Researcher: The site on this bacterial polymerase nucleotidyl transferase domain-containing protein mixes exposed hydrophobic side chains with basic and acidic ones. A minibinder has to cover the former without stranding the charges.

Target: MLYTSDTSRQIENIANLLADELNPERIILFGSYAWGVPAKDSDLDLLVIVPESDLKPTRRAIKAHRCLIGIPVAVDILVRTKAEVERAKTIPSSLIKKIVEKGKIIF

Starting binder, 81 residues: SEQMFNAIKKLIQMLIDIVVPDASPEEKAKALKAVMKEVETKEGRKRLKSALPILIKEFSGDAKELTELILLQIQVLDKMQ

Here is the predicted structure of the unmutated complex.
């Protein structure tokens, strides 16, 4: 995949901020930055896998976005538990299955 | 920057989905476009900074928090401009 070293450092910085805030098992990059050719205005697509959560998915996403305030990158963040990911992997057409199988592990 | 406008746009998309979940994709896109026209100018951002605290007082839960994040990100954008 083709993106600049500045973009790579920004992705690493975002991953570190998310890791500190959410304590994930894994963060997986997907979408154009993992599978395609990102445009200038492409969202950074991330799946954050946490061990467990009492929060509904919308609340998890809000918590993730809060730690990225001030960072000039549009990020699309999916926060899922390990159990939710394992369940989604049993569905052949699921986006989560594709992300886990073909995405780029960055944390 | 273009990337900061896109960051704010993402938060507004999330808010619209929560506030009017039953609206059509076309209605949501129209609302998003209208709000982003305000975000794109200094005068529009000034109006938003006056209006958003009122919404924060009226909203609860996820909508309140998203609106607070949108306000914060707009404030960051103004400091960059």
């Amino acid at each position: 995949m083709l993106y600049t070293s500045d973009t790579s450092r920004q992705i690493e910085n975002i991953a570190n901020l998310l890791a500190d805030e959410l304590n994930p098992e894994r963060i997986i990059l997907f979408g154009s930055y993992a599978w395609g050719v990102p445009a200038k205005d492409s969202d950074l697509d991330l799946l954050v896998i946490v061990p467990e959560s009492d929060l509904k998915p919308t609340r998890r996403a809000i918590k993730a976005h809060r730690c990225l305030i001030g960072i000039p990158v549009a990020v699309d963040i999916l926060v899922r538990t390990k159990a939710e990911v394992e369940r989604a992997k049993t569905i052949p057409s699921s986006l989560i299955k594709k992300i886990v199988e073909k995405g780029k592990i960055i944390f | 920057s273009e990337q900061m406008f896109n960051a704010i746009k993402k938060l507004i998309q999330m808010l619209i989905d929560i506030v009017v979940p039953d609206a059509s994709p076309e209605e949501k896109a129209k609302a998003l476009k209208a709000v982003m026209k305000e975000v794109e100018t200094k005068e529009g951002r000034k109006r938003l900074k006056s209006a958003l605290p009122i919404l924060i007082k009226e909203f609860s839960g996820d909508a309140k928090e998203l609106t607070e994040l949108i306000l914060l990100q707009i404030q960051v954008l103004d400091k960059m401009q």

Modeller: The binder meets the site with its first and fourth helices. All structures and outcomes here are computed, not measured. Each mutant is compared with the parent sequence, the best design so far.

Researcher: Tell me if M4I compromises binding.

Modeller: Yes, predicted binding suffers. Binder Met4, in the first helix, rests against Pro72 in a target loop. Isoleucine keeps that contact and adds target Gly70, so the contacts don't explain the loss.

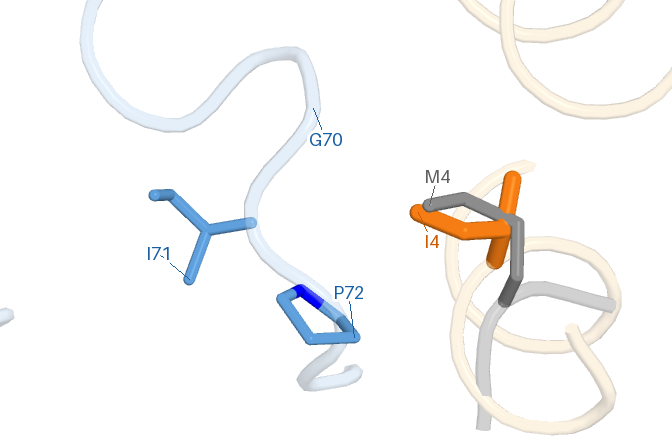
M4I near target Gly70, Ile71 and Pro72, with the old side chain gray, the new one orange and target residues blue. The close-ups each come from a single predicted structure, whose polar contacts are dashed; a bond that most other predictions lack is treated as absent in the text.

Researcher: Is the L69F, V76P mutant a downgrade from the parent sequence?

Modeller: Yes, a large predicted downgrade, with no reliable placement on the target. In the fourth helix, binder Leu69 lies against target His65, Arg66 and Ile69, and binder Val76 against target Gly70. Phenylalanine may crowd the site, or proline may disrupt the helix.

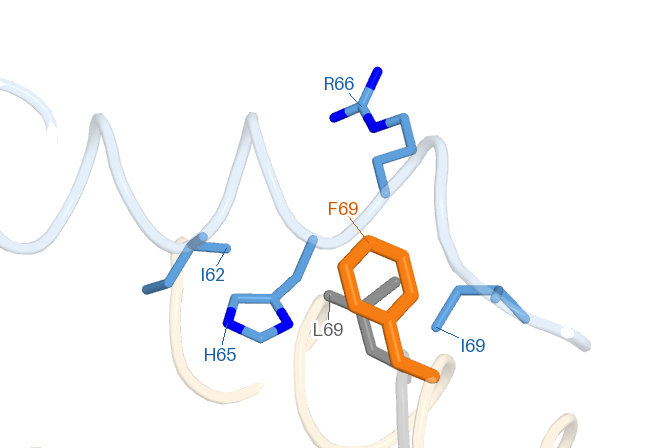
L69F with target Ile62, His65, Arg66 and Ile69.

Researcher: Verdict on Q3L with A7Q?

Modeller: Detrimental, as modelled. Binder Leu3 keeps glutamine's contact with target Pro72 and adds Val73. Binder Ala7 only grazes the target, whereas Gln7 hydrogen-bonds to target His65 and the Val75 backbone. Binder Leu69 loses His65, however, so the new bonds may come at the expense of existing packing.

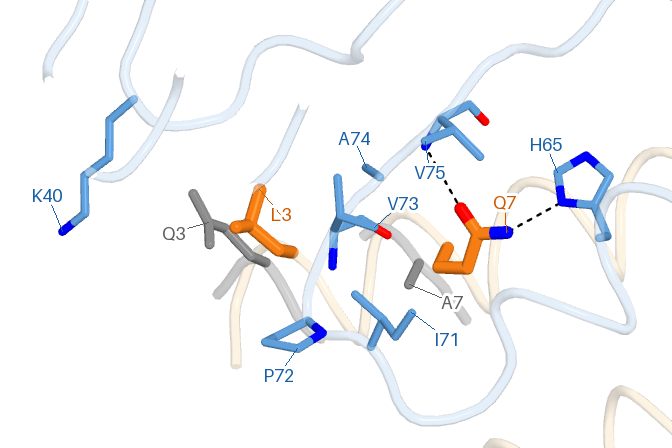
Q3L and A7Q with target His65, Pro72, Val73, Ala74 and Val75.

Researcher: Do D62W and L66Y together compromise binding?

Modeller: Yes, severely in the prediction, and the complex becomes uncertain. Binder Asp62 forms salt bridges with target Lys56 and Arg59, and both it and binder Leu66 touch target Ile62. Losing the charge or adding bulky rings could be responsible.

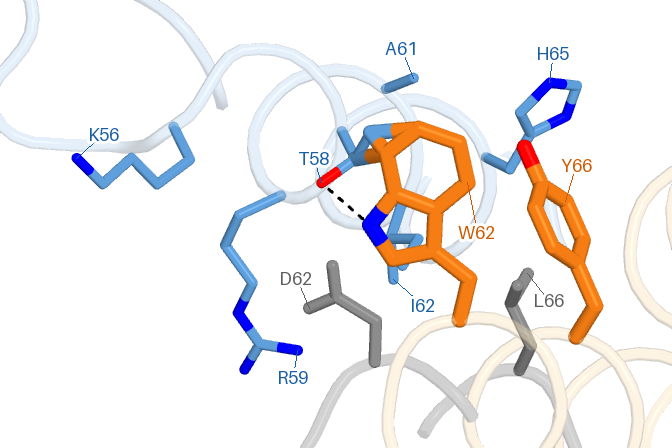
D62W and L66Y with target Lys56, Arg59, Ile62 and His65.

Researcher: Should M14H be considered a downgrade?

Modeller: Yes, a steep predicted one, without a dependable binding position. Binder Met14 sits against Ala61 and His65 on a target helix. Histidine is more polar, and this patch may leave its nitrogens without partners.

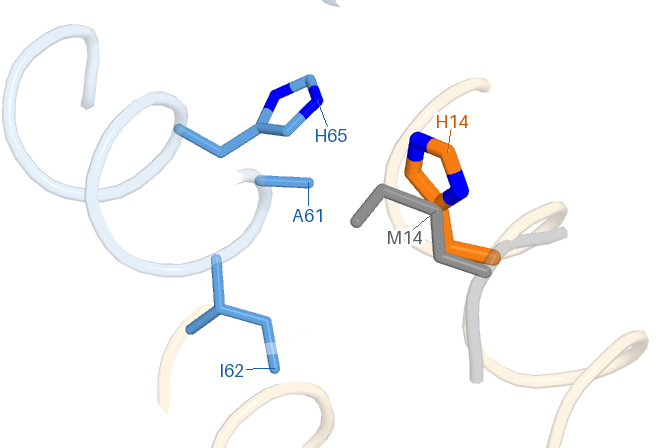
M14H with target Ala61, Ile62 and His65.

Researcher: Verdict on K10Y?

Modeller: Predicted to be very detrimental. Binder Lys10 pairs with target Asp43. Tyrosine instead leans on target His65 and Asp76, while binder Leu69 loses His65. A neutral ring seems a poor substitute for a cation beside these aspartates.

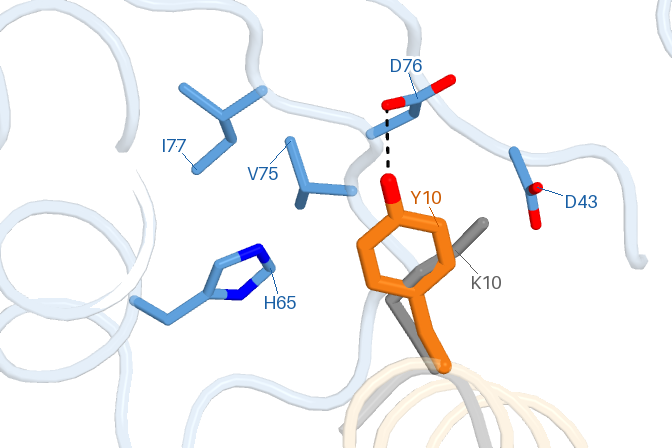
K10Y with target Asp43, His65 and Asp76.

Researcher: Tell me if K10M with D62E compromises binding.

Modeller: Yes, computed binding is far poorer. Binder Met10 touches target Asp76 but gives up the Asp43 salt bridge. Binder Glu62 keeps the bridge to target Lys56 and loses that to Arg59. Both edits cost charge pairing, so neither takes the blame alone.

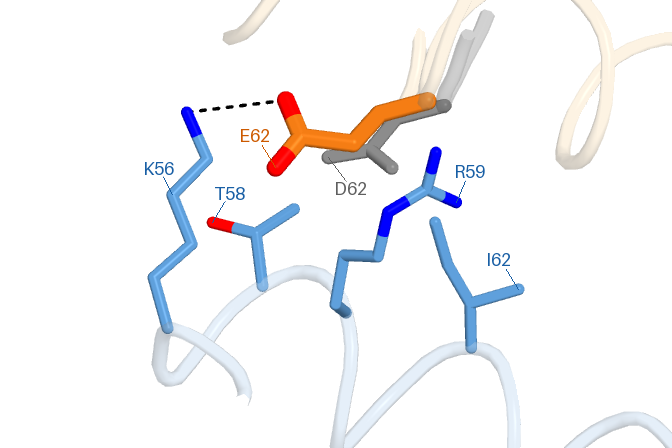
D62E with target Lys56, Thr58, Arg59 and Ile62.

Researcher: Would you call M14F with E38Q a downgrade?

Modeller: No, a predicted upgrade, and it becomes the parent sequence. Binder Phe14 keeps methionine's contacts with target Ala61 and His65 and reaches Ile62, while binder Lys10 settles against target Asp43 and Asp76. Binder position 38, in the second helix, has no lasting target contact either way. Fuller nonpolar coverage is a plausible cause, though the edits aren't separated.

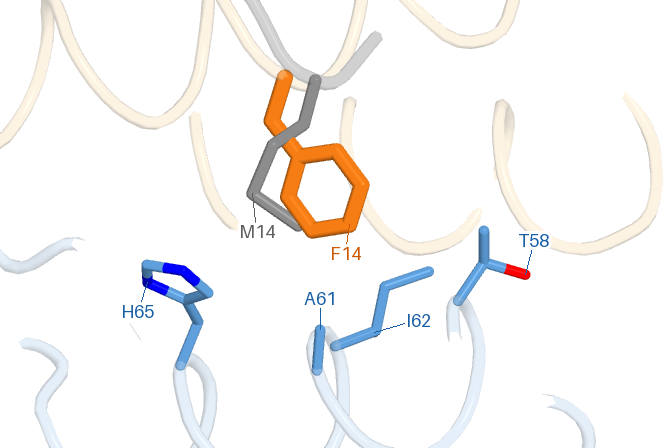
M14F with target Thr58, Ala61, Ile62 and His65.

Researcher: Verdict on Q3L with D62E?

Modeller: Detrimental in the prediction. Binder Leu3 touches target Pro72, as glutamine does. Binder Glu62 retains target Lys56 but loses aspartate's salt bridge to Arg59 and hydrogen bond to Thr58. The longer acid may fit less well, although Q3L could contribute.

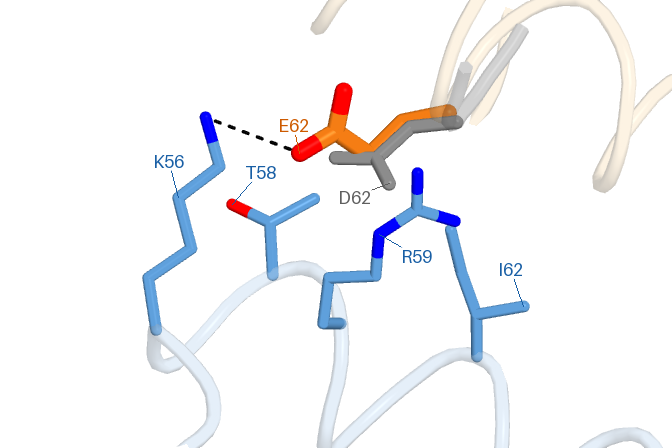
D62E with target Lys56, Thr58, Arg59 and Ile62.

Researcher: Does T67A compromise binding?

Modeller: No, predicted binding is about the same, and the parent sequence stays. Binder position 67 is in the fourth helix, but neither threonine nor alanine consistently reaches the target.

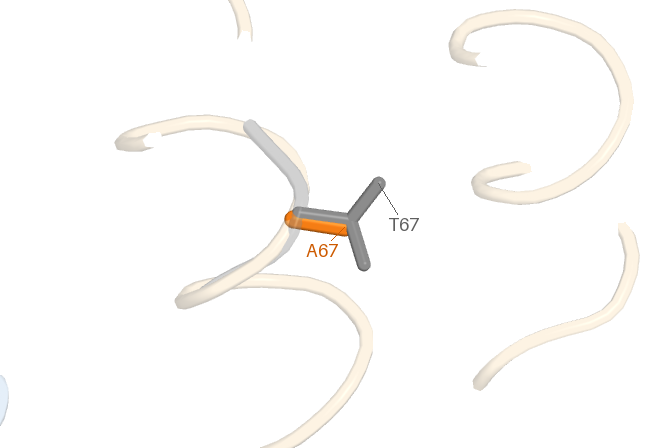
T67A, with no target residue close enough to draw.

Researcher: Is E2Q with Q73S a downgrade?

Modeller: Yes, a large one as modelled, with no trustworthy docking. Binder Glu2 pairs with target Lys40, and binder Gln73 lies on target Ile69 while hydrogen-bonding to the Gly70 backbone. Glutamine removes the charge and serine probably falls short; either could matter.

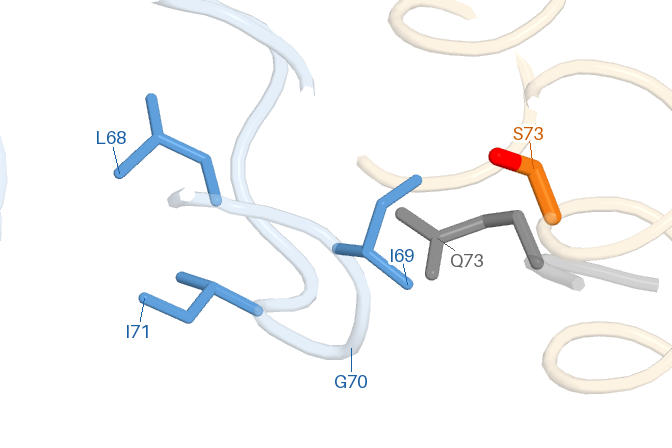
Q73S with target Leu68, Ile69, Gly70 and Ile71.

Researcher: Verdict on M4V with A7F?

Modeller: Strongly detrimental by prediction, leaving the binder's position unresolved. Binder Met4 covers target Gly70 and Pro72, and binder Ala7 skims target Ile71, Val73 and Ala74. Valine is short and branched, while phenylalanine may need more room than alanine's spot offers.

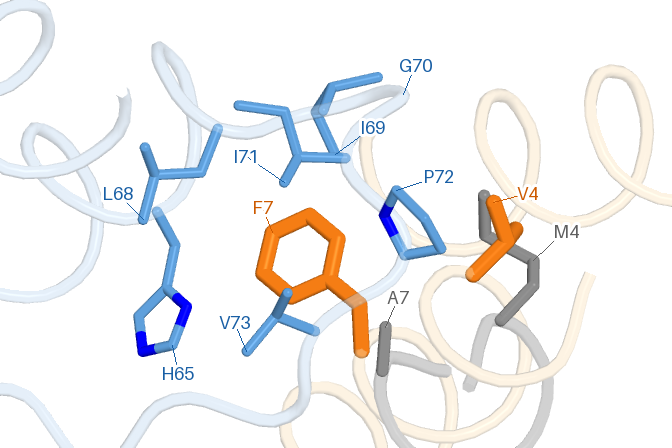
A7F and M4V laid onto the earlier design's pose, with target His65, Gly70, Ile71, Pro72 and Val73.

Researcher: Tell me if L69E compromises binding.

Modeller: Yes, predicted binding falls sharply, and no convincing complex emerges. Binder Leu69 nestles among target His65, Arg66 and Ile69. Despite the nearby arginine, this spot appears to need hydrophobic cover that a carboxylate can't supply.

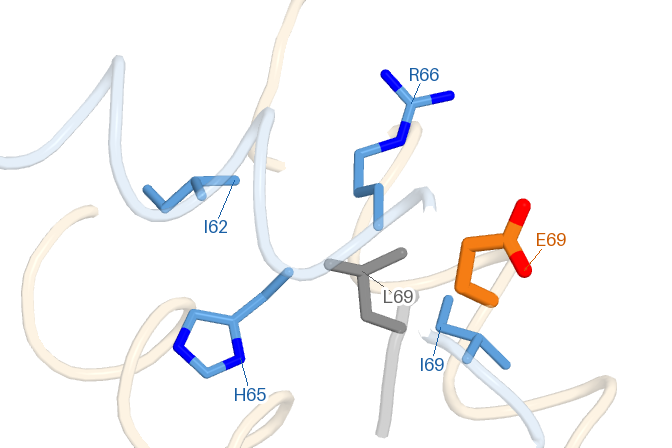
L69E with target Ile62, His65, Arg66 and Ile69.

Researcher: Should K10R count as a downgrade?

Modeller: Yes, a predicted downgrade. Arginine keeps binder Lys10's salt bridges to target Asp43 and Asp76, but loses its close packing against Asp43 and Val75. Shape seems to matter as well as charge.

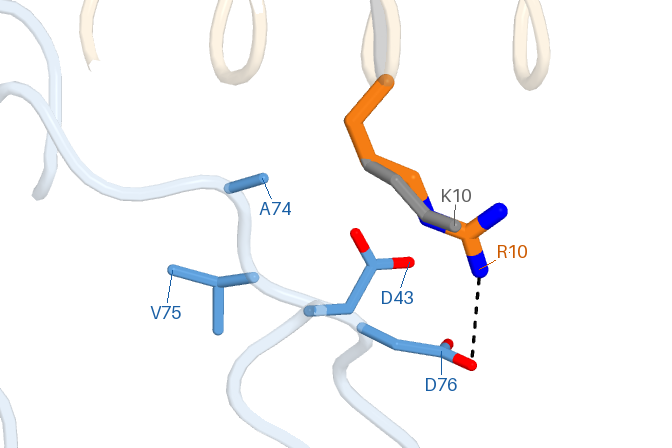
K10R with target Asp43, Ala74, Val75 and Asp76.

Researcher: Verdict on N6R?

Modeller: Beneficial, as computed, so it joins the parent sequence. Binder Asn6, in the first helix, only brushes target Asp41 and Ala74. Arginine lies against both, hydrogen-bonds to the target backbone at Asp41 and Ser42, and pairs with Asp43. Its reach and charge probably suit this acidic loop.

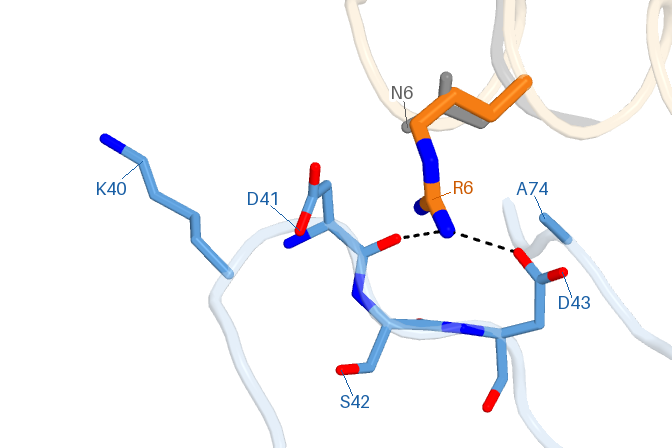
N6R with target Asp41, Ser42, Asp43 and Ala74.

Researcher: Do Q3G and E68K together compromise binding?

Modeller: No, they strengthen predicted binding, and both carry forward. Binder Gly3 gives up glutamine's hydrogen bond to the target Lys40 backbone and most of its contact with Pro72. Binder position 68 stays largely clear of the target. Binder Leu72 gains target Ile69, but binder Glu65 loses its bridge to target Arg59. These contacts don't clearly explain the gain or assign it to either edit.

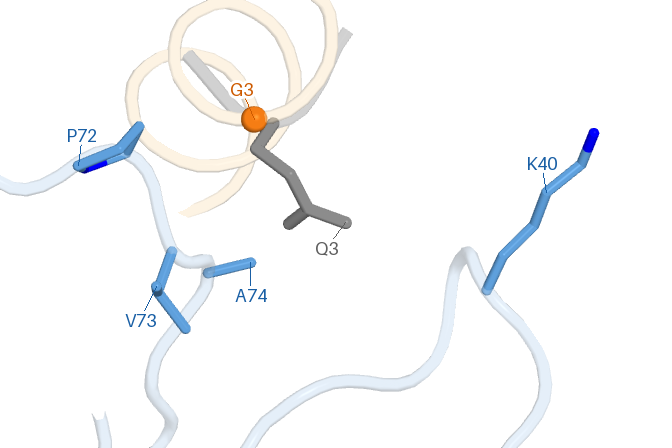
Q3G with target Lys40, Pro72, Val73 and Ala74.

Researcher: Is L66F a downgrade?

Modeller: Yes, a large predicted downgrade. Phenylalanine touches target Ile62, as leucine does, but binder Phe14 loses target Ala61 and Ile62, and binder Asp62 loses target Lys56. The ring apparently displaces its neighbours.

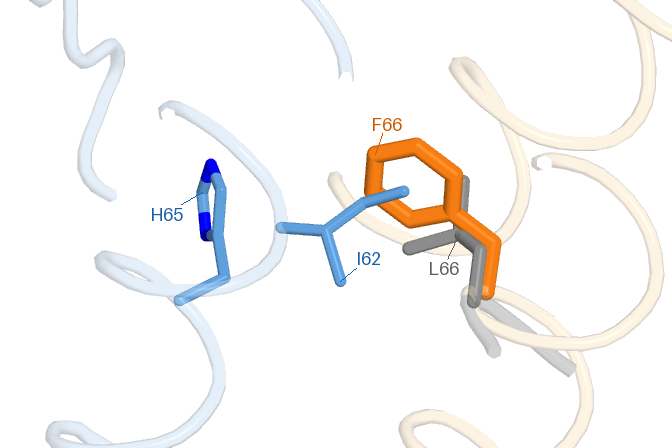
L66F with target Ile62 and His65.

Researcher: Which design is best overall?

Modeller: The one carrying Q3G, N6R, M14F, E38Q and E68K. It is predicted to be far better than the start, with a confidently modelled interface.

Final binder: SEGMFRAIKKLIQFLIDIVVPDASPEEKAKALKAVMKQVETKEGRKRLKSALPILIKEFSGDAKELTKLILLQIQVLDKMQ

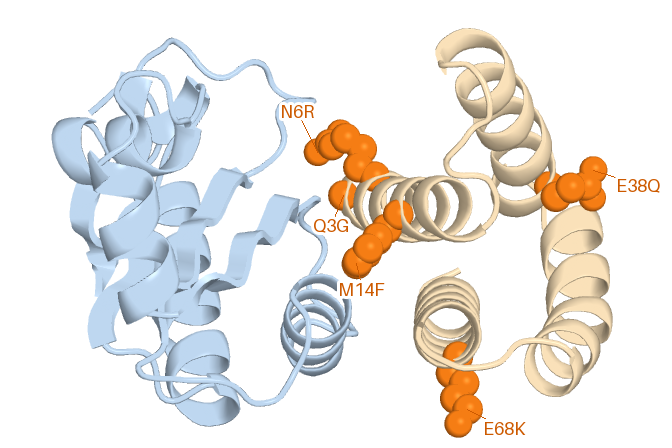
The whole final complex, with the target pale blue, the binder pale orange and side chains that differ from the start as orange spheres.

Researcher: What does this target want from a binder?

Modeller: The predictions favor a hydrophobic centre with matched charges around it. Binder Leu11, Phe14, Leu66, Leu69 and Leu72 cover the target helix from Ala61 to Ile69. Binder Met4 and Gln73 hold the loop around target Gly70, through packing and a backbone hydrogen bond respectively. Binder Arg6 and Lys10 face target Asp41, Asp43 and Asp76, while binder Asp62 and Glu65 meet target Lys56, Arg59 and Arg66.

On the binder, the predictions argue against histidine at 14, an acid at 69, an aromatic ring at 66, branching at 4, and replacing Lys10, even with arginine. Enlarging Ala7 or Asp62 and shortening Gln73 also look unfavorable, though those edits appear only alongside others.